# Mutating a minibinder against an ArsR family regulator

The target was an ArsR family transcriptional regulator from Gammaproteobacteria.

Target sequence: MIEVQMNKDTATKVFESLSSGIRLDVWRLLVKAGLEGMVAGQLASELDIAPNTLSFHLKAMLHAGLISVEQEGRFLRYRGNIPLMLELIGYLTEECCSGHPEQCLDMRGTANCAPEVLPPLTSCNKEGCSS

Starting binder: HFSPRRFLREFRASRGELRGELREFFDELADAIQARADAVGDDVADDLAFDTYQDYDFDAYEEVKPKYHISSAEEELIIAAFNRAMAAQ

All structures and binding outcomes below were computed, and none was measured.

## Round 1: Q to E at position 54, E to M at position 75

Binder Q54, in helix 3, rested against target N52. E75, in helix 4, formed a salt bridge with target R23 and touched F56. The mutations were predicted to impair binding, so the starting design remained the parent. No reliable pose emerged. Losing the charge pair may have contributed.

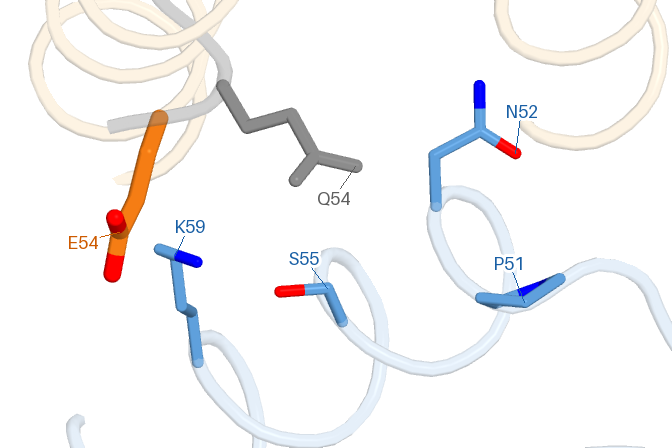
Q (gray) to E (orange) at position 54, overlaid on the parent's pose, with target P51, N52, S55 and K59 in blue. The close-ups each come from a single predicted structure, whose polar contacts are dashed; the text counts only contacts that most of the models share.

## Round 2: S to L at position 72, F to K at position 82

In binder helix 4, S72 hydrogen-bonded to the backbone of target S19, and F82 lay against target F56. This pair was predicted to be harmful and was dropped. Its placement was uncertain, but leucine lacks serine's hydroxyl, and lysine may have suited an aromatic neighbor poorly.

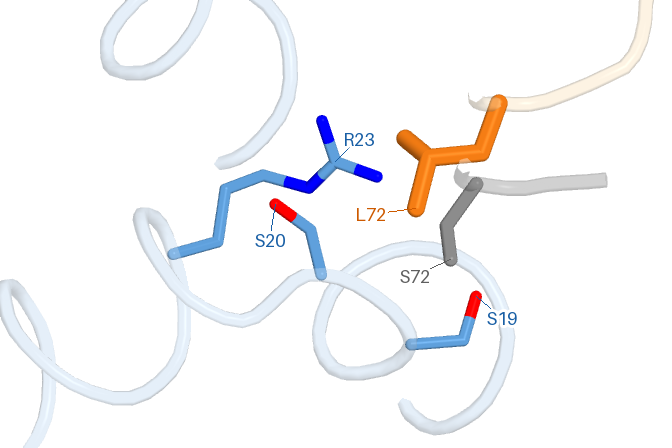
S to L at position 72, with target S19, S20 and R23.

## Round 3: E to Y at position 75

Binder E75, the partner of target R23 and F56, was replaced alone. Tyrosine was predicted to diminish binding and was discarded. The complex could not be modelled confidently, but a neutral ring probably could not substitute for the carboxylate.

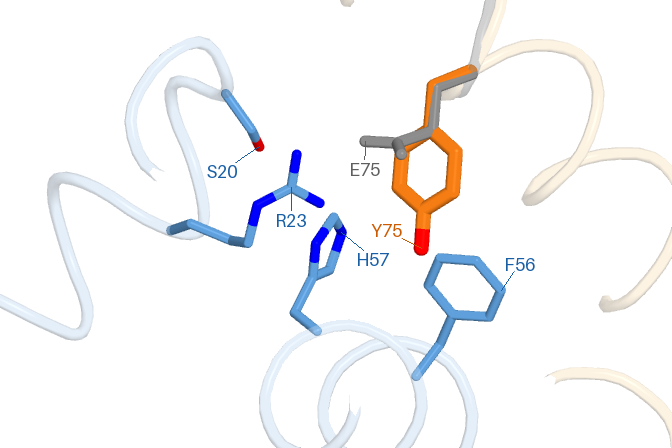
E to Y at position 75, overlaid on the parent's pose, with target S20, R23, F56 and H57.

## Round 4: E to P at position 76, F to L at position 82

Binder E76 hydrogen-bonded to target H57, while F82 touched target F56. The combination was predicted to impair binding, and the parent stood. No dependable contacts could be read. Proline may have distorted helix 4, though its effect was not separated from leucine's.

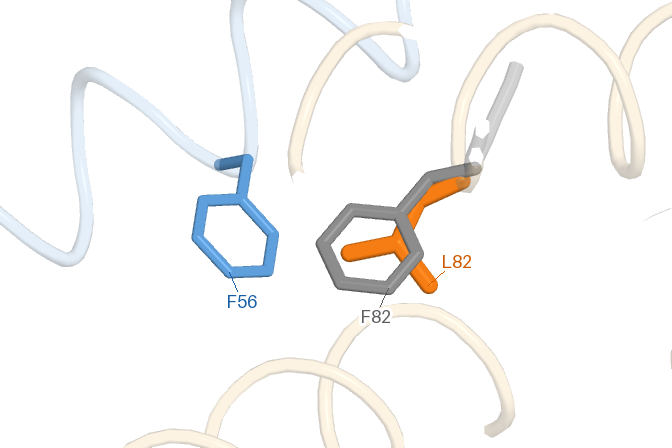
F to L at position 82, with target F56.

## Round 5: F to M at position 50, I to L at position 79

Binder F50, in helix 3, contacted target N52, and I79, in helix 4, nestled against target T53, F56 and H57. These mutations were predicted to be harmless but offered no clear gain and were not kept. M50 only grazed N52, L79 retained F56 and H57 but not T53, and binder E76 lost its hydrogen bond to H57. Staying hydrophobic may have been enough.

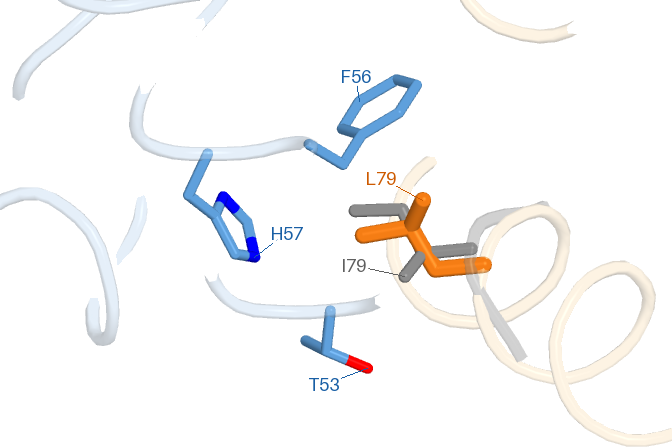
I to L at position 79, with target T53, F56 and H57.

## Round 6: E to F at position 75

Phenylalanine replaced the binder glutamate beside target R23 and F56. It was predicted to be harmful and was set aside. There was no trustworthy pose, and any aromatic packing apparently failed to offset the missing charge.

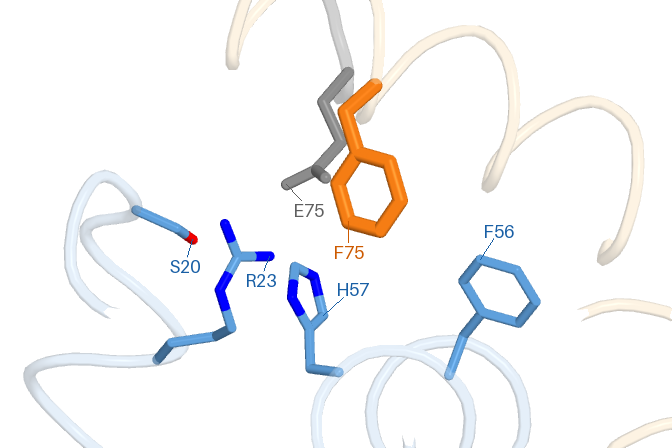
E to F at position 75, with target S20, R23, F56 and H57.

## Round 7: E to R at position 76, F to V at position 82

Binder E76 and F82 engaged target H57 and F56, respectively. Replacing both was predicted to diminish binding, leaving the parent unchanged. The binding mode was unresolved. Either the charge reversal or valine's shorter reach could have been responsible.

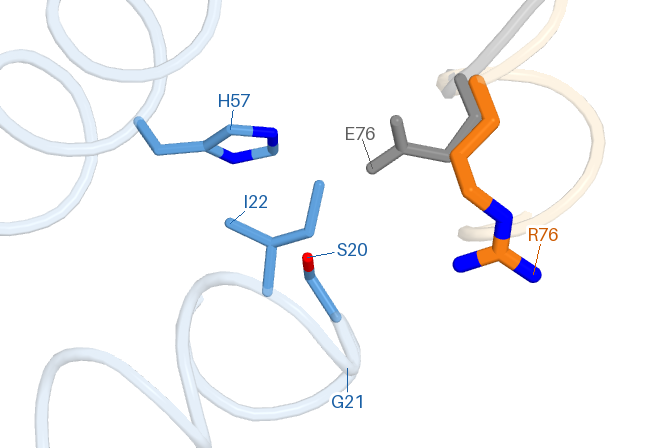
E to R at position 76, overlaid on the parent's pose, with target S20, G21, I22 and H57.

## Round 8: Q to S at position 54, E to M at position 62

In binder helix 3, Q54 leaned on target N52, and E62 just brushed target H63. Together the mutations were predicted to improve binding, and this variant became the parent. S54 lightly touched target K59, while M62 packed against H63. A flexible, nonpolar side chain plausibly suited the histidine ring, though neither mutation was tested alone.

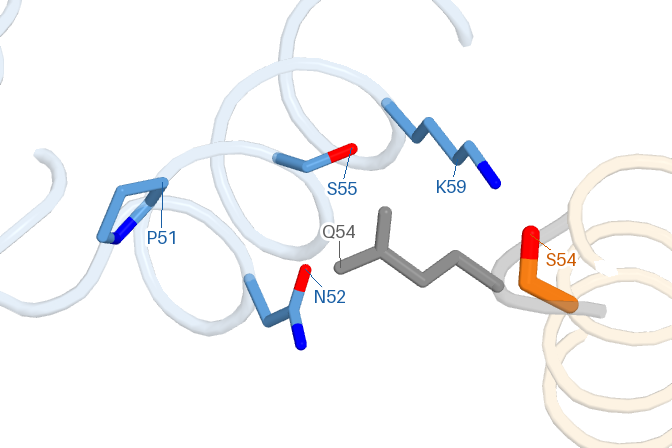
Q to S at position 54, with target P51, N52, S55 and K59.

## Round 9: F to Y at position 7

Binder F7, in helix 1, had no persistent contact with the target. Tyrosine was predicted to be helpful and was carried forward. Y7 made no lasting contact either, although binder S54 gained a backbone hydrogen bond to target K59. Any effect was presumably indirect.

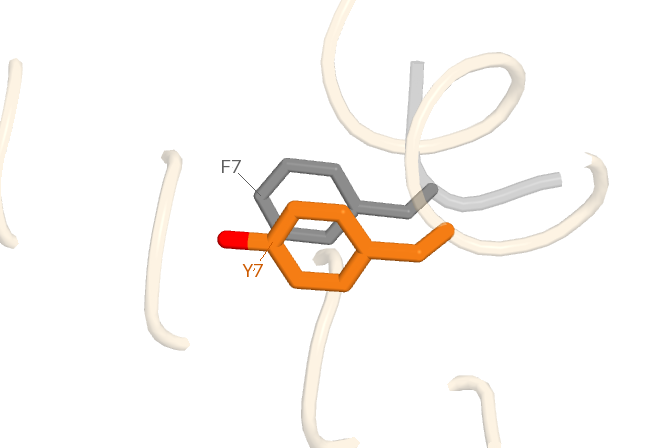
F to Y at position 7, with no target residue close enough to draw.

## Round 10: F to A at position 82

Binder F82 sat against target F56. Trimming it to alanine was predicted to impair binding, so phenylalanine stayed. A82 no longer held a target contact. Elsewhere, binder F50 picked up packing with target N52, and binder K65 was no longer near the like-charged target R23. Losing the aromatic contact seemingly outweighed both changes.

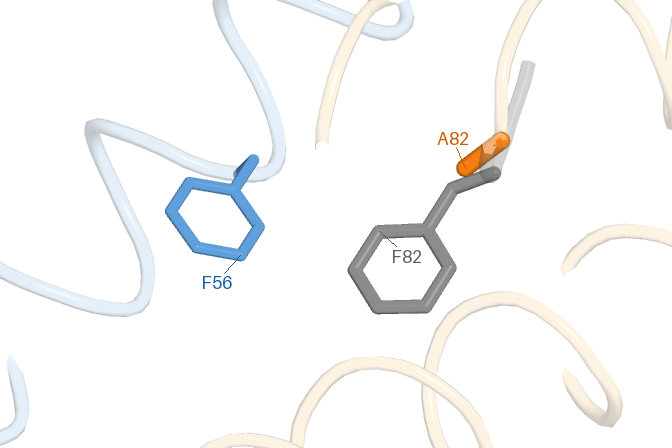
F to A at position 82, with target F56.

## Round 11: D to T at position 55, E to D at position 75

Binder D55, in helix 3, formed a salt bridge with target K59, while E75 met target R23 and F56. The pair was predicted to be very harmful and was rejected. No convincing pose was found. Threonine removed one charge, and aspartate may have been too short to position the other.

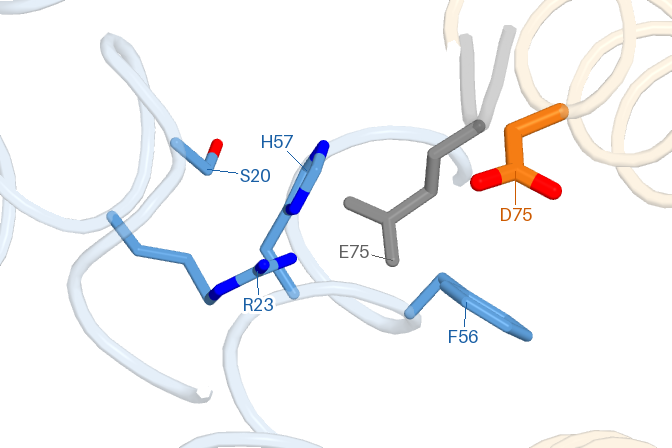
E to D at position 75, with target S20, R23, F56 and H57.

## Round 12: M to F at position 62

Binder M62 rested on target H63. Phenylalanine was predicted to diminish binding sharply, and methionine was retained. F62 touched both target A60 and H63, so the contacts did not explain the drop. The rigid ring perhaps fitted less comfortably.

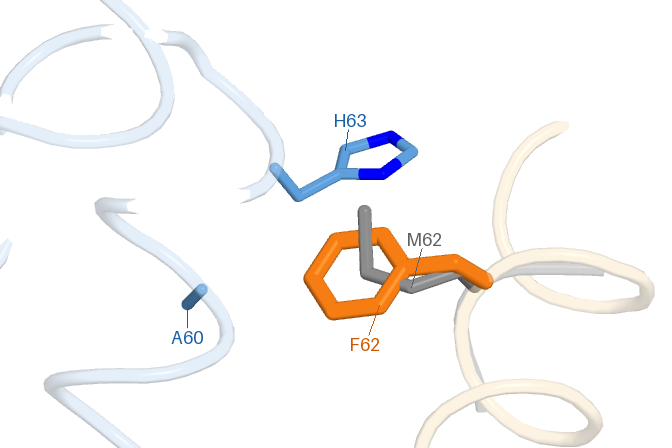
M to F at position 62, with target A60 and H63.

## Round 13: D to P at position 55

Binder D55 paired with the positive charge of target K59. Proline was predicted to be harmful and was not adopted. P55 had no stable target contact, and binder S54 lost its hydrogen bonding to K59, while binder Y53 settled against target N52, S55 and F56. The lost salt bridge or a disturbed helix 3 could have accounted for the result.

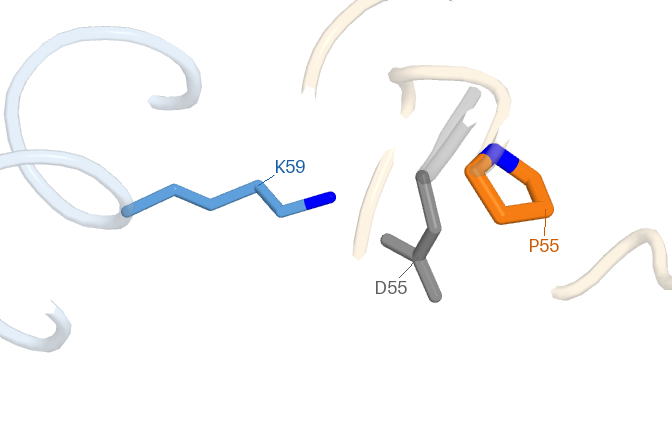
D to P at position 55, with target K59.

## Round 14: E to N at position 75

A shorter, neutral amide replaced the binder carboxylate next to target R23 and F56. The mutation was predicted to impair binding severely and was dropped. The binder could not be placed reliably. Like the aromatic replacements, asparagine lacked the charge that R23 appeared to favor.

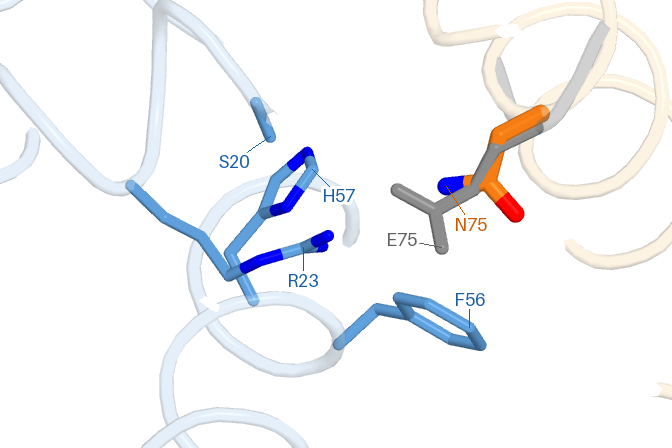
E to N at position 75, overlaid on the parent's pose, with target S20, R23, F56 and H57.

## Round 15: Y to L at position 56, A to L at position 81

Neither binder Y56, in helix 3, nor A81, in helix 4, consistently touched the target. The leucines were predicted to boost binding, and both entered the parent. They made no sustained target contact, and binder S54 lost a hydrogen bond to target K59, leaving the gain unexplained. Better packing within the binder was one possibility.

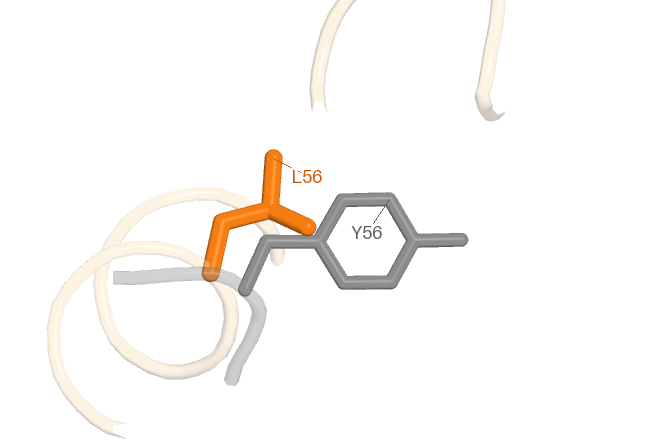
Y to L at binder position 56, with no target residue near enough to show.

## Round 16: E to W at position 75, I to H at position 79

Binder E75 contacted target R23 and F56, and I79 lay against target T53, F56 and H57. This combination was predicted to diminish binding greatly and was discarded. Its pose remained uncertain. Removing the salt bridge and making a hydrophobic contact more polar may both have hurt.

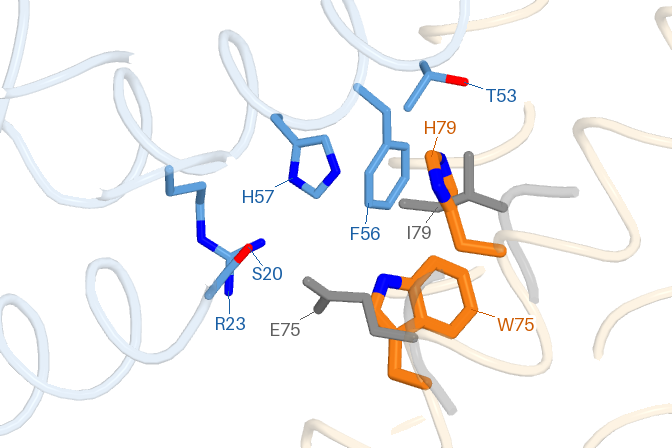
E to W at position 75 and I to H at position 79, with target S20, R23, T53, F56 and H57.

## Round 17: F to I at position 58, Y to F at position 61

In binder helix 3, F58 spanned target F56, K59, A60 and H63, and Y61 touched F56. The mutations were predicted to be strongly harmful and were not kept. I58 lost H63 but retained the rest, and F61 still met F56. Binder E75 lost its packing against F56, while binder D51 gained a salt bridge with K59. Isoleucine may have filled the site poorly, but the missing tyrosine hydroxyl could also have mattered.

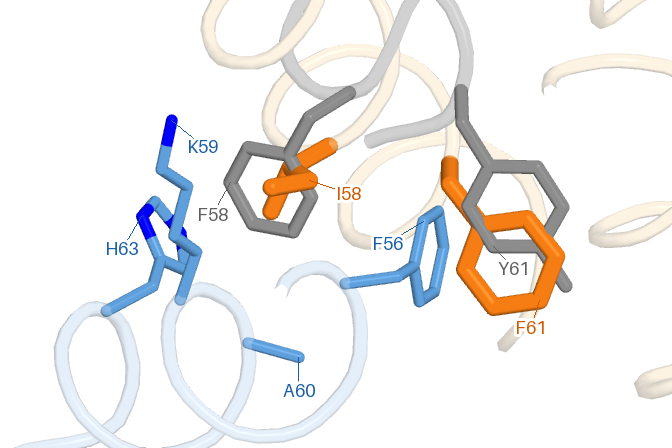
F to I at position 58 and Y to F at position 61, with target F56, K59, A60 and H63.

## The resulting design

The best design came from round 15 and carried Y7, S54, L56, M62 and L81. Together these mutations were predicted to improve binding greatly over the start, with a confidently modelled interface.

Final binder: HFSPRRYLREFRASRGELRGELREFFDELADAIQARADAVGDDVADDLAFDTYSDLDFDAYMEVKPKYHISSAEEELIIALFNRAMAAQ

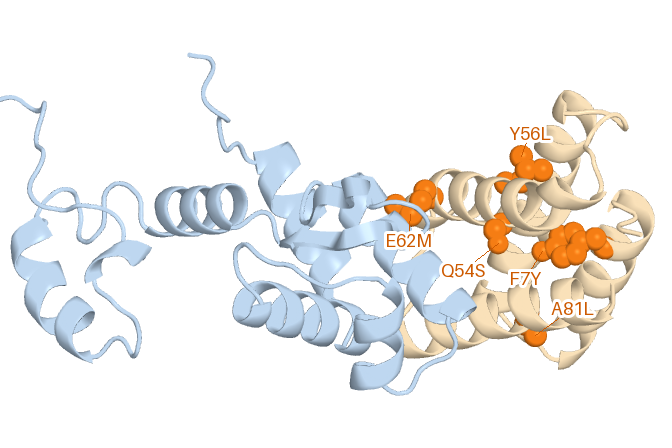
The final complex, with the target pale blue, the binder pale orange and the mutated side chains as orange spheres.

## What this target wanted from a binder

The predictions favored hydrophobic packing around target F56, supplied by binder F58, Y61, I79 and F82. The best design kept aromatic rings at 58, 61 and 82, while position 79 appeared to tolerate leucine. At binder position 62, flexible methionine was preferred to phenylalanine beside target H63.

Around this patch, the predictions favored acidic side chains facing the target's basic ones: binder D55 with K59 and, most clearly, binder E75 with R23. Binder E76 and N83 added hydrogen bonds to target H57 and T53, although neither was tested alone. Positions without target contacts also yielded predicted gains.

The predictions argued against replacing binder E75, shrinking F82, changing F58 and Y61 together as in round 17, or putting proline in the contacting helices.